# Designing an antibody Fv against a blue-light sensor from Roseobacteraceae

The binder covers a surface made of a histidine-bearing loop, the helix that follows it and a nearby strand, where hydrophobic side chains lie among glutamates. This surface belongs to a Roseobacteraceae protein of the BLUF family (sensors of blue light using FAD).

Target sequence: MLFQTMYISRSIHPQGHLSDLEIMEIATQTNQGIGITGVLLRDKQRFLQIVEGDKAQIETLLDKIQSDQRHYDVQVLFSRKLTQRNFEDWAMAYAEIEPGVFDQFTELKFSDQLVLEDGLSRIRQHLPATQ

Starting Fv: VH: QVQLVQSGAEVKKPGSSVKVSCKAFGGSFSRYVISWVRQAPGQGLEWMGRIFLRFGVANYAQKFQGRVTLIADKSTNTAYMELSSLRSEDTAVYYCAGFRIGPYGFSGGIWGQGTMVTVSS VL: DIQMTQSPSSLSASVGDRVTITCRASQGIEKDLAWYQQKPEKAPKSLIYAADILQSGVPSRFSGSGSGTDFTLTISSLQPEDFATYYCQQLYDSPWTFGGGTKVEIK

Modelled complex:
């Protein structure tokens, strides 16, 4: 069963620190192996991550995320069933964004499906274009 | 093993733009962070910005925000730095330096040979 | 921004001397510090990364130490080819700032 989860957290390191690259390399390799797709957004202090995949795999991943020492104050904003992936082209996309833009995504009305899908579409627009 | 080769020297007029290339040879560039650094005559090293080549994500020093654009072209193993609205104070040697994740942090930087940009009327 | 205070700004020493150059960061940067050597009209050359790891091909007379805010580059026995300017750089937080440089003059 296809699931999608969004969480926010605070990094122990500044934006663009070596640990961000380590996270992205490991996540990309792991996610490809277990059929997870998603995006990691980063501002100066915070992570926002969206992951999509099999429910059991997402639940196992969330347990690891909760215990990862590279961030703290992990808050799951929503989890939902999906019929179609929003980020299927990426094992883990990465974008650095401004705090005001970060807050726009965390302040979405997640209970409204049209608002949520519009917000996810706007997140995709922050991802680097393929050349 | 990887070598960085930059484009040739340029002479520019105030108000114009310059685009400096940095091409990798002898290996893949895609997992590198490329830093751009300049050095005015007789001065120290000044960091301008960096780009994560794999993701195409750039970050800039505040001094250059709005005037500098860093670009990645994965298909040609080439990074570009474009600096607009040039002034005489932008006369400098511009370097690219590549850093990769190693077991003990960022690798020691691999430096391009430098590109002299002269801005004069 | 993290300021990197490098000292001294210049020094003169004889061949065979032990030379010590320091960098101080305005806040903790763990071990995310590099040292470079630059000769006139040449690109910088990496000497030390991660504060204390010697770059491949660099002579063993060069060493680095430190963590947090205080860092040191040491040349155990100065050679004539070590005439150059030395820079530290932090790679902890953007902007990845450099120290002001230390010019080492022989004799």
């Amino acid at each position: 069963m296809l699931f999608q989860t969004m969480y926010i957290s605070r990094s122990i390191h500044p934006q663009g620190h070596l640990s961000d690259l380590e996270i992205m390399e490991i996540a990309t390799q792991t996610n490809q192996g277990i059929g997870i797709t998603g995006v990691l957004l980063r501002d100066k202090q915070r992570f926002l991550q969206i992951v999509e995949g099999d429910k059991a795999q997402i639940e196992t991943l969330l347990d690891k995320i909760q215990s990862d020492q590279r961030h703290y104050d992990v808050q799951v904003l929503f989890s939902r069933k999906l019929t179609q992936r929003n980020f299927e082209d990426w094992a883990m996309a990465y974008a650095e964004i401004e705090p005001g833009v970060f807050d726009q995504f965390t302040e979405l009305k997640f209970s409204d499906q049209l608002v949520l899908e519009d917000g996810l579409s706007r997140i995709r627009q922050h991802l680097p274009a393929t050349q | 093993q990887v070598q960085l080769v930059q484009s040739g020297a340029e002479v520019k007029k105030p108000g114009s733009s310059v685009k400096v290339s940095c091409k990798a040879f002898g290996g893949s560039f895609s997992r590198y962070v490329i830093s751009w650094v300049r050095q005015a005559p007789g001065q120290g090293l000044e960091w301008m910005g960096r780009i994560f080549l794999r993701f195409g994500v750039a970050n800039y020093a505040q001094k250059f925000q709005g005037r500098v654009t860093l670009i990645a072209d994965k298909s040609t193993n080439t990074a570009y730095m474009e600096l607009s609205s040039l002034r005489s104070e932008d006369t400098a040697v511009y370097y690219c330096a590549g850093f990769r994740i190693g077991p003990y942090g960022f690798s020691g930087g691999i430096w391009g040979q430098g590109t002299m940009v002269t801005v004069s009327s | 921004d993290i300021q990197m205070t490098q000292s001294p700004s210049s020094l003169s020493a004889s061949v065979g001397d032990r030379v010590t150059i320091t960098c101080r960061a305005s806040q903790g940067i763990e071990k995310d510090l590099a040292w470079y050597q630059q000769k006139p009209e040449k690109a910088p050359k990496s000497l030390i990364y991660a504060a204390d790891i010697l770059q491949s091909g660099v002579p063993s007379r060069f060493s680095g130490s430190g963590s947090g805010t205080d860092f040191t580059l040491t040349i155990s026995s100065l050679q004539p080819e070590d005439f150059a300017t030395y820079y530290c750089q932090q790679l902890y937080d953007s902007p990845w700032t450099f120290g002001g440089g230390t010019k080492v003059e022989i004799k």

All structures and effects described here are computed, not measured. Residues are numbered sequentially along each chain, without an antibody numbering scheme, and binder residues are marked VH or VL. Each design is made from the best one so far, called the template.

In the starting Fv, VH covers the helix and strand, with salt bridges from VH R31 to target E25 and from VH R50 to target E96. VL meets the loop at target H13, P14 and H17.

## 1. VH V57K/VL D93I

Binding of the target after VH V57K/VL D93I is predicted to deteriorate sharply. In the template, VH V57 in CDR-H2 rests against target Y94 and E96, and VL D93 in CDR-L3 against target P14. The design has no reliable pose. Lysine could in principle pair with the glutamate, but it gives up a compact hydrophobic contact. Either replacement may be responsible, and neither is kept.

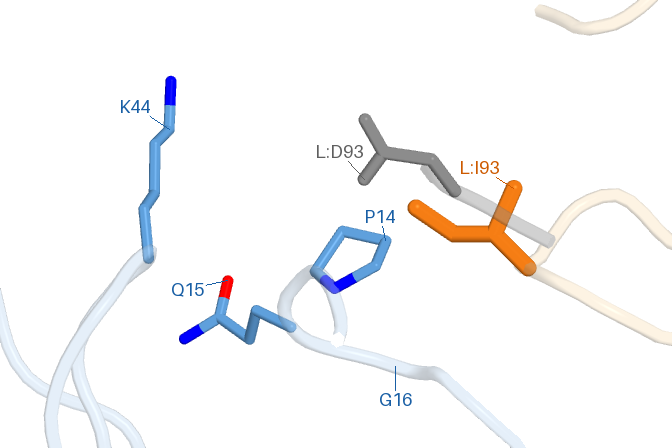
VL D93I beside target P14, Q15 and G16, with the old side chain gray, the new one orange and target residues blue. Dashes in these pictures mark polar contacts in a single prediction; the description keeps to bonds found in a majority of the models.

## 2. VH F52L/VL Y92L

In comparison to the template, the binder carrying VH F52L/VL Y92L shows a large loss of predicted affinity. VH F52 in CDR-H2 covers target G16 and L21, while VL Y92 in CDR-L3 lies across target H13, P14 and H17. With leucines in their place, the Fv cannot be positioned with confidence, perhaps because the loop needs a broad ring against it. The template stays.

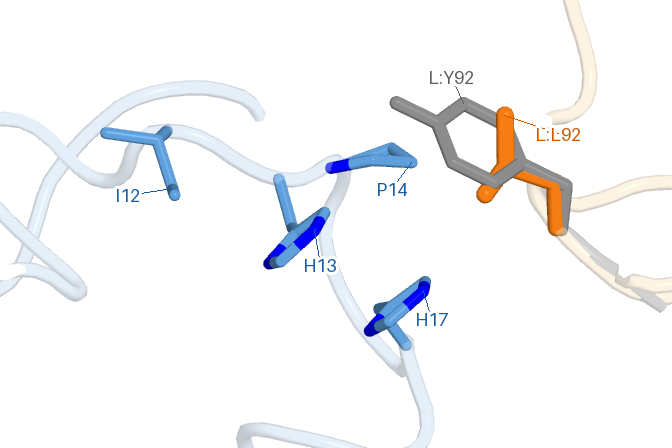
VL Y92L, laid onto the template's pose, near target H13, P14 and H17.

## 3. VH F55Y/VL W96Y

Carrying VH F55Y/VL W96Y, the binder is improved in predicted binding relative to the template. VH Y55 in CDR-H2 retains the packing against target M24 and Y94 and adds hydrogen bonds to target T28 and the M24 backbone. In CDR-L3, VL W96 only grazes target G16, whereas tyrosine hydrogen-bonds to its backbone. VL D32 also settles against target H17.

Both new hydroxyls find partners, which plausibly explains the gain, though their shares cannot be separated. This design becomes the template.

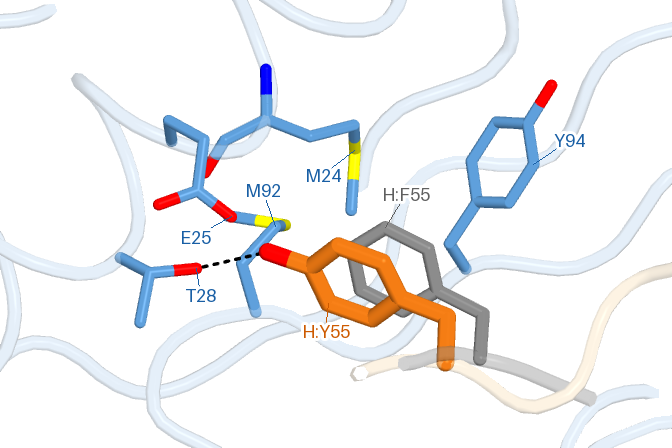
VH F55Y among target M24, T28 and Y94.

## 4. VH R50Y/VL D93F/VL Y96V

If the binder takes on VH R50Y/VL D93F/VL Y96V, its engagement with the target is expected to be severely impaired. No dependable pose emerges. Tyrosine cannot reproduce the salt bridge from VH R50 in CDR-H2 to target E96, valine lacks the hydroxyl that reaches target G16, and phenylalanine adds bulk at the position facing target P14. Any of these could contribute, and all are dropped.

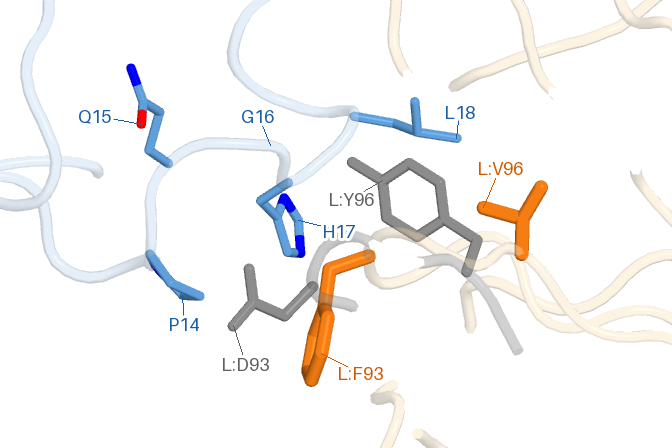
VL D93F/VL Y96V along target P14 to L18.

## 5. VH F52V/V57I/F106Y

Predicted binding after VH F52V/V57I/F106Y remains comparable to the template's. VH V52 keeps target L21 but loses the phenylalanine's contact with target Y94. VH I57 touches target Y94 but no longer E96, and VH Y106 in CDR-H3 holds target L18 but not L21. VH V33 also leaves target L21.

VH R50 trades its salt bridge for a hydrogen bond to the target G16 backbone, which may offset some of these losses. The template is unchanged.

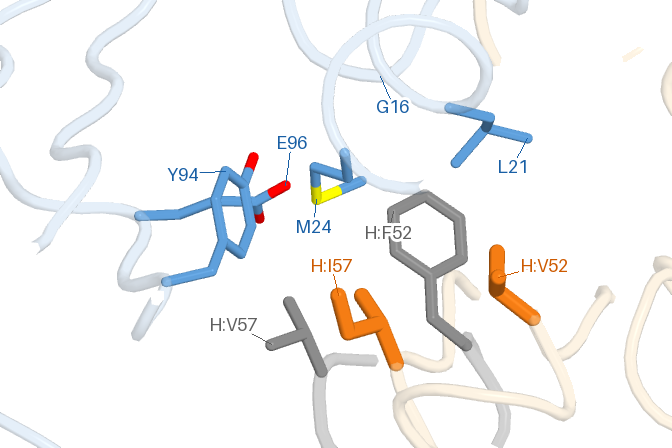
VH F52V/V57I with target L21, Y94 and E96.

## 6. VH Y55K/I101L

Compared with the template, the binder carrying VH Y55K/I101L shows a steep loss of computed affinity. Lysine removes the ring that lies against target M24 and Y94, and leucine shifts the branching of the CDR-H3 side chain that meets target L21 and E22. Poorer packing at either site is plausible, but there is no trustworthy pose in which to check it. Neither replacement is retained.

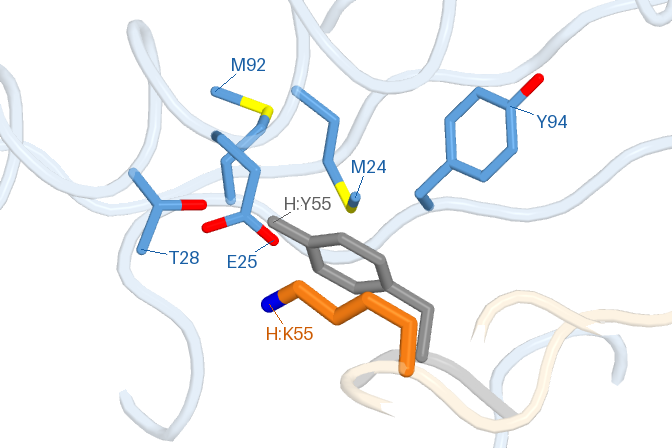
VH Y55K near target M24, T28 and Y94.

## 7. VH R50Y/VH Y55I/VL Y92L

Carrying VH R50Y/VH Y55I/VL Y92L, the binder is greatly impaired in modelled binding relative to the template. It gives up the charge facing target E96, the ring and hydroxyl at target M24 and T28, and the ring over target P14 and H17. Weakening these separate areas together may be why its placement is uncertain. The template stands.

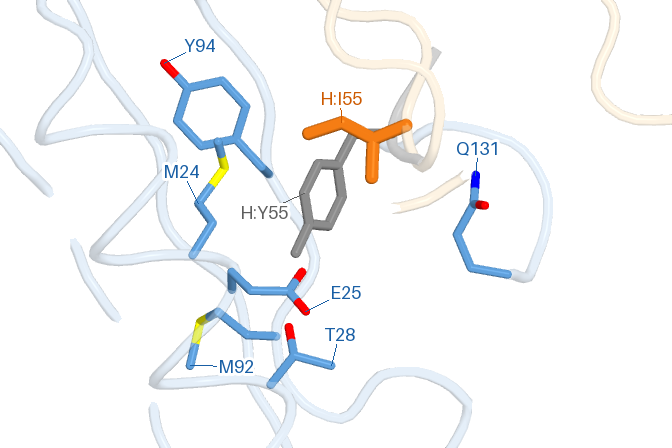
VH Y55I with target M24, T28 and Y94.

## 8. VH I101V/VL D93N

If the binder takes on VH I101V/VL D93N, its engagement is predicted to be strongly impaired. Yet VH V101 still meets target L21 and E22, VL N93 still rests on target P14, and VL L91 gains a contact with target L18. The contacts do not explain the loss, and the design is set aside.

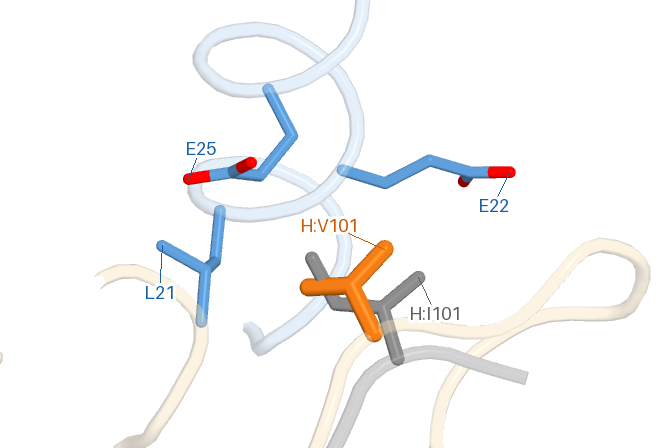
VH I101V facing target L21, E22 and E25.

## 9. VH S28F/VH F106Y/VL Y96W

Binding after VH S28F/VH F106Y/VL Y96W is predicted to deteriorate greatly. VH S28 in CDR-H1 has no lasting target contact, VH F106 covers target L18 and L21, and the return to VL W96 removes the hydroxyl that bonds to target G16. No clear pose results. Since VH Y106 is tolerated in design 5, the other replacements or the combination are likelier causes. None is kept.

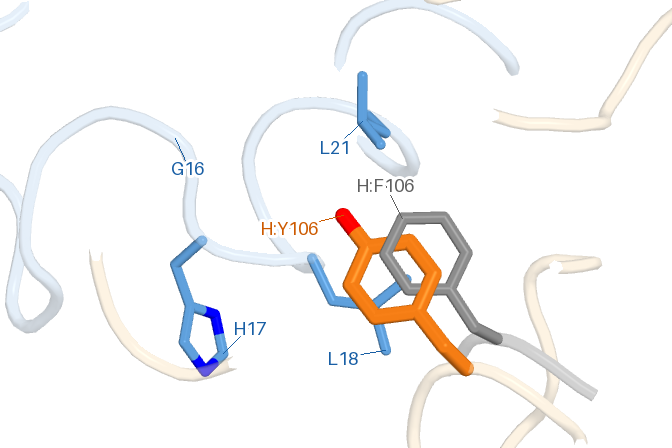
VH F106Y beside target L18 and L21.

## 10. VH Y55F/VL D93W

Against the template, the binder carrying VH Y55F/VL D93W shows a large loss of predicted affinity. Phenylalanine cannot make the hydrogen bonds from VH Y55 to target M24 and T28, and the pose becomes uncertain. The starting Fv does dock with VH F55, which suggests that the bulky tryptophan opposite target P14 contributes. The template is retained.

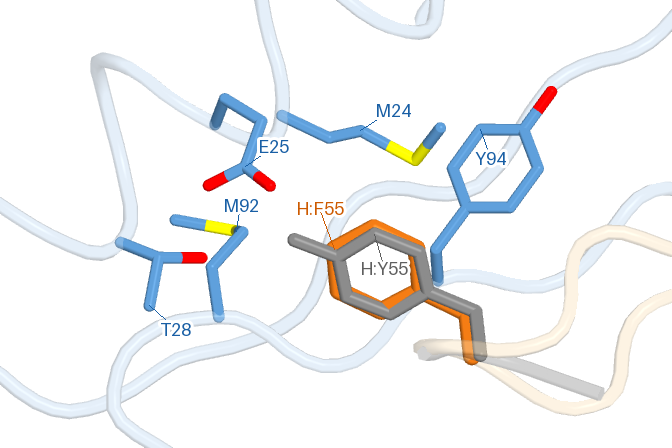
VH Y55F near target M24, T28 and Y94.

## 11. VH G109T/VL D93N

Carrying VH G109T/VL D93N, the binder is heavily impaired in computed binding relative to the template. VH G109 in CDR-H3 makes no stable target contact, though threonine could reshape the loop. VL D93N removes a negative charge beside target P14 and is shared with design 8, so it is a reasonable suspect. Without a reliable pose, the cause stays open. Both replacements are dropped.

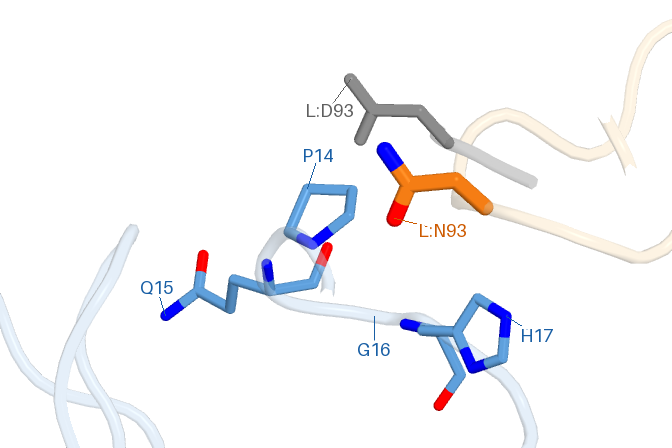
VL D93N alongside target P14 to H17.

## 12. VH F52V/VL D32N

If the binder takes on VH F52V/VL D32N, its engagement is expected to be much weaker. In the template, VH F52 touches target L21 and Y94, and VL D32 in CDR-L1 lies against target H17 and hydrogen-bonds to it. The design cannot be placed reliably. As VH V52 is tolerated in design 5, the histidine may prefer a carboxylate to a neutral amide. The template stays.

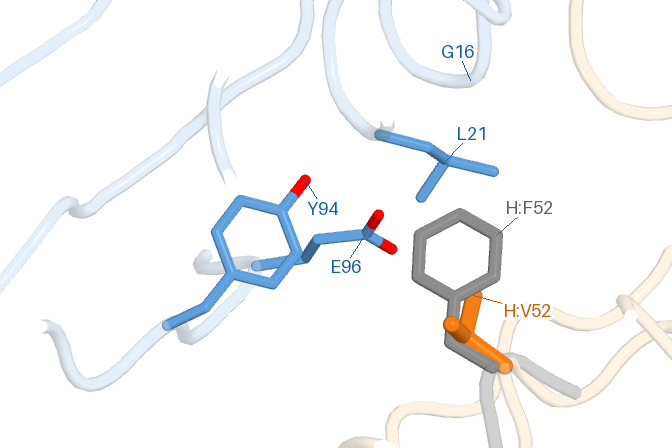
VH F52V with target G16, L21 and Y94.

## 13. VH F52I/F99I/F106Y

Binding after VH F52I/F99I/F106Y is predicted to improve. VH I52 keeps target L21 and releases Y94, VH Y106 keeps target L18 and releases L21, and VH position 99 in CDR-H3 has no consistent contact before or after. VH V33 loses target L21, and VH Y55 its bond to the target M24 backbone.

Meanwhile, VH P103 and Y104 both come to rest on target I26. The gain may therefore be indirect, with CDR-H3 seating better along the helix. This design becomes the template.

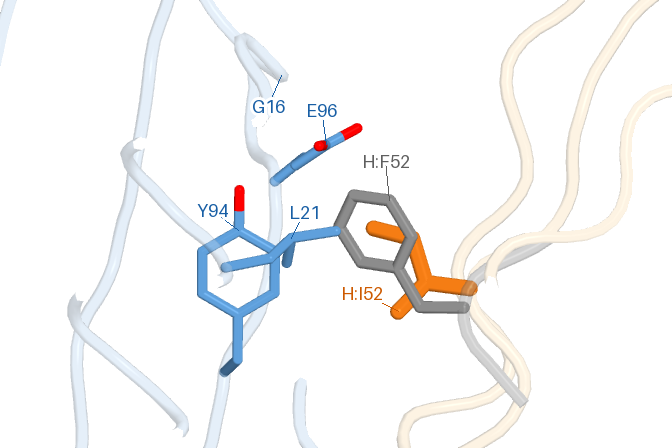
VH F52I near target L21, Y94 and E96.

## 14. VH V57A/VL D93N

In comparison to the template, the binder carrying VH V57A/VL D93N shows a loss of modelled affinity. Alanine scarcely reaches target Y94 and E96, against which valine fits, while VL N93 keeps the contact with target P14. Thinner packing on the strand and the missing charge may both matter. Neither replacement goes forward.

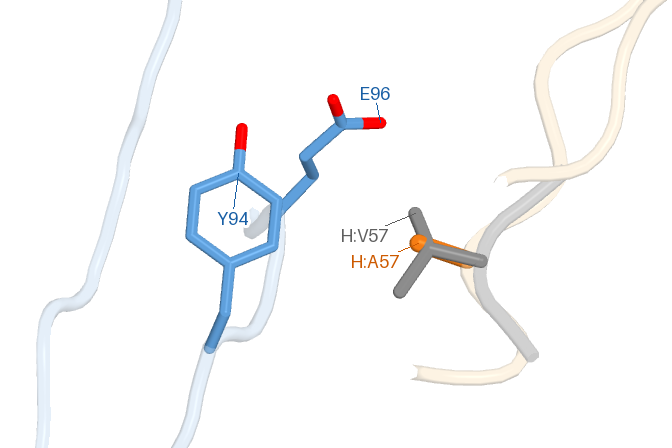
VH V57A opposite target Y94 and E96.

## 15. VH Y55W/Y106F

Carrying VH Y55W/Y106F, the binder is impaired in predicted binding relative to the template. VH W55 still covers target M24 and Y94 and adds a hydrogen bond to the target M92 backbone, and VH F106 stays on target L18. However, VH R31 loses its packing against target E25, as does VH Y104 against target I26. A looser fit on the helix may outweigh the new bond. The template stands.

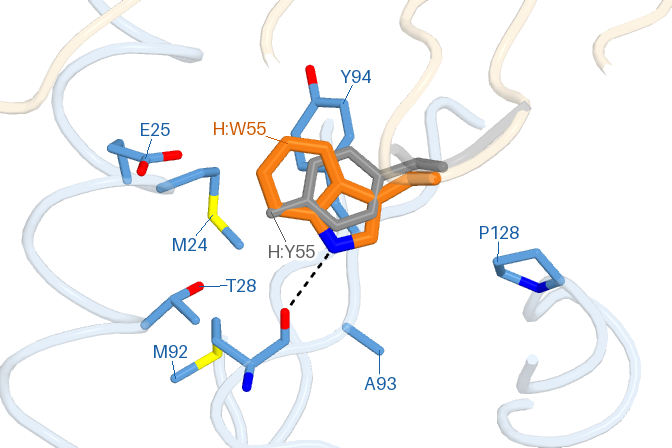
VH Y55W among target M24, M92 and Y94.

## 16. VH I101V/G109P

If the binder takes on VH I101V/G109P, its engagement is predicted to be enhanced. VH V101 preserves the contacts with target L21 and E22. VH P109, like the glycine, makes no persistent contact, but VH I99 now reaches target L18. Proline may stiffen CDR-H3 in a useful shape, although its effect is not isolated. The result also suggests that valine alone does not account for the loss in design 8. This design becomes the template.

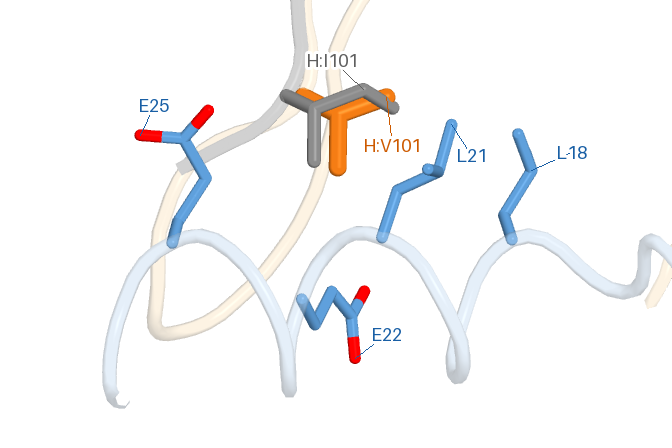
VH I101V beside target L18, L21 and E22.

## 17. VH V101K/G105H

Binding after VH V101K/G105H is predicted to deteriorate steeply. VH K101 leaves target L21 and lies against target E22 without forming a salt bridge. In CDR-H3, VH G105 brushes target E22, whereas histidine finds no steady partner. VH V33 regains target L21, but VH I99 loses target L18, and VH R31 and P103 lose their packing against target E25. The larger side chains probably unsettle the loop, and neither is kept.

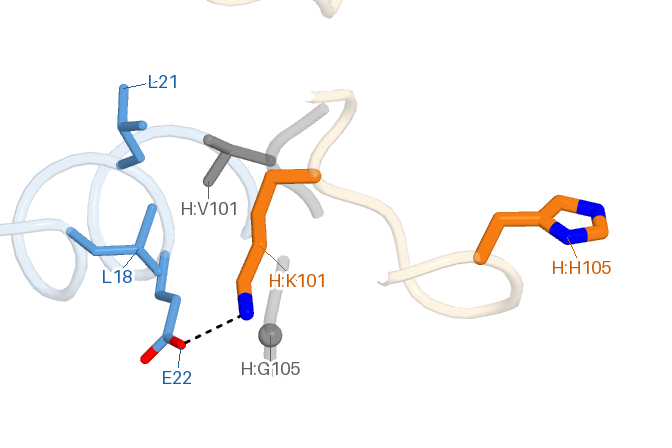
VH V101K/G105H facing target L18, L21 and E22.

## The resulting Fv and what the predictions favor

Design 16 is the best overall and is predicted to bind far better than the starting Fv, with a confidently modelled interface. It carries VH F52I/F55Y/F99I/I101V/F106Y/G109P and VL W96Y, accumulated from designs 3, 13 and 16.

Final Fv: VH: QVQLVQSGAEVKKPGSSVKVSCKAFGGSFSRYVISWVRQAPGQGLEWMGRIILRYGVANYAQKFQGRVTLIADKSTNTAYMELSSLRSEDTAVYYCAGIRVGPYGYSGPIWGQGTMVTVSS VL: DIQMTQSPSSLSASVGDRVTITCRASQGIEKDLAWYQQKPEKAPKSLIYAADILQSGVPSRFSGSGSGTDFTLTISSLQPEDFATYYCQQLYDSPYTFGGGTKVEIK

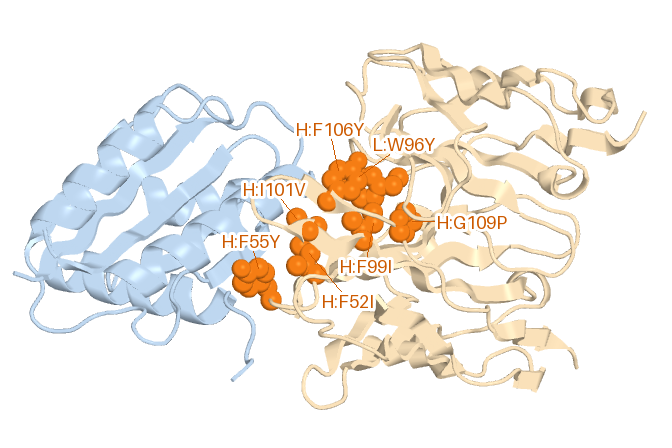
The whole final complex, with the target pale blue, the binder pale orange and side chains that differ from the start as orange spheres.

On the helix, the predictions favor compact hydrophobic side chains: VH I52 and V101 on target L21, VH P103 on target E25 and I26, and VH I99, joined by the ring of VH Y106, on target L18. Proline at VH 109 may support this arrangement. Toward the strand, they favor tyrosine at VH 55 against target M24 and Y94, and valine at VH 57 against target Y94 and E96. Arginines complement the acidic residues, with VH R31 and R54 pairing with target E25 and VH R50 with target E96.

The target's loop is best matched by acids and tyrosines. VL E30 and D32 hydrogen-bond to target H13 and H17 respectively, VL Y92 and D93 lie against target P14, and VL Y96 reaches the target G16 backbone.

The predictions disfavor designs with lysine at VH 55, 57 or 101, without the rings at VH 55, VL 92 or VL 96, or without the aspartates at VL 32 or 93. Every design that replaces VL D93 fares worse, even with asparagine. Because the replacements all come in combinations, these preferences at single positions remain inferences.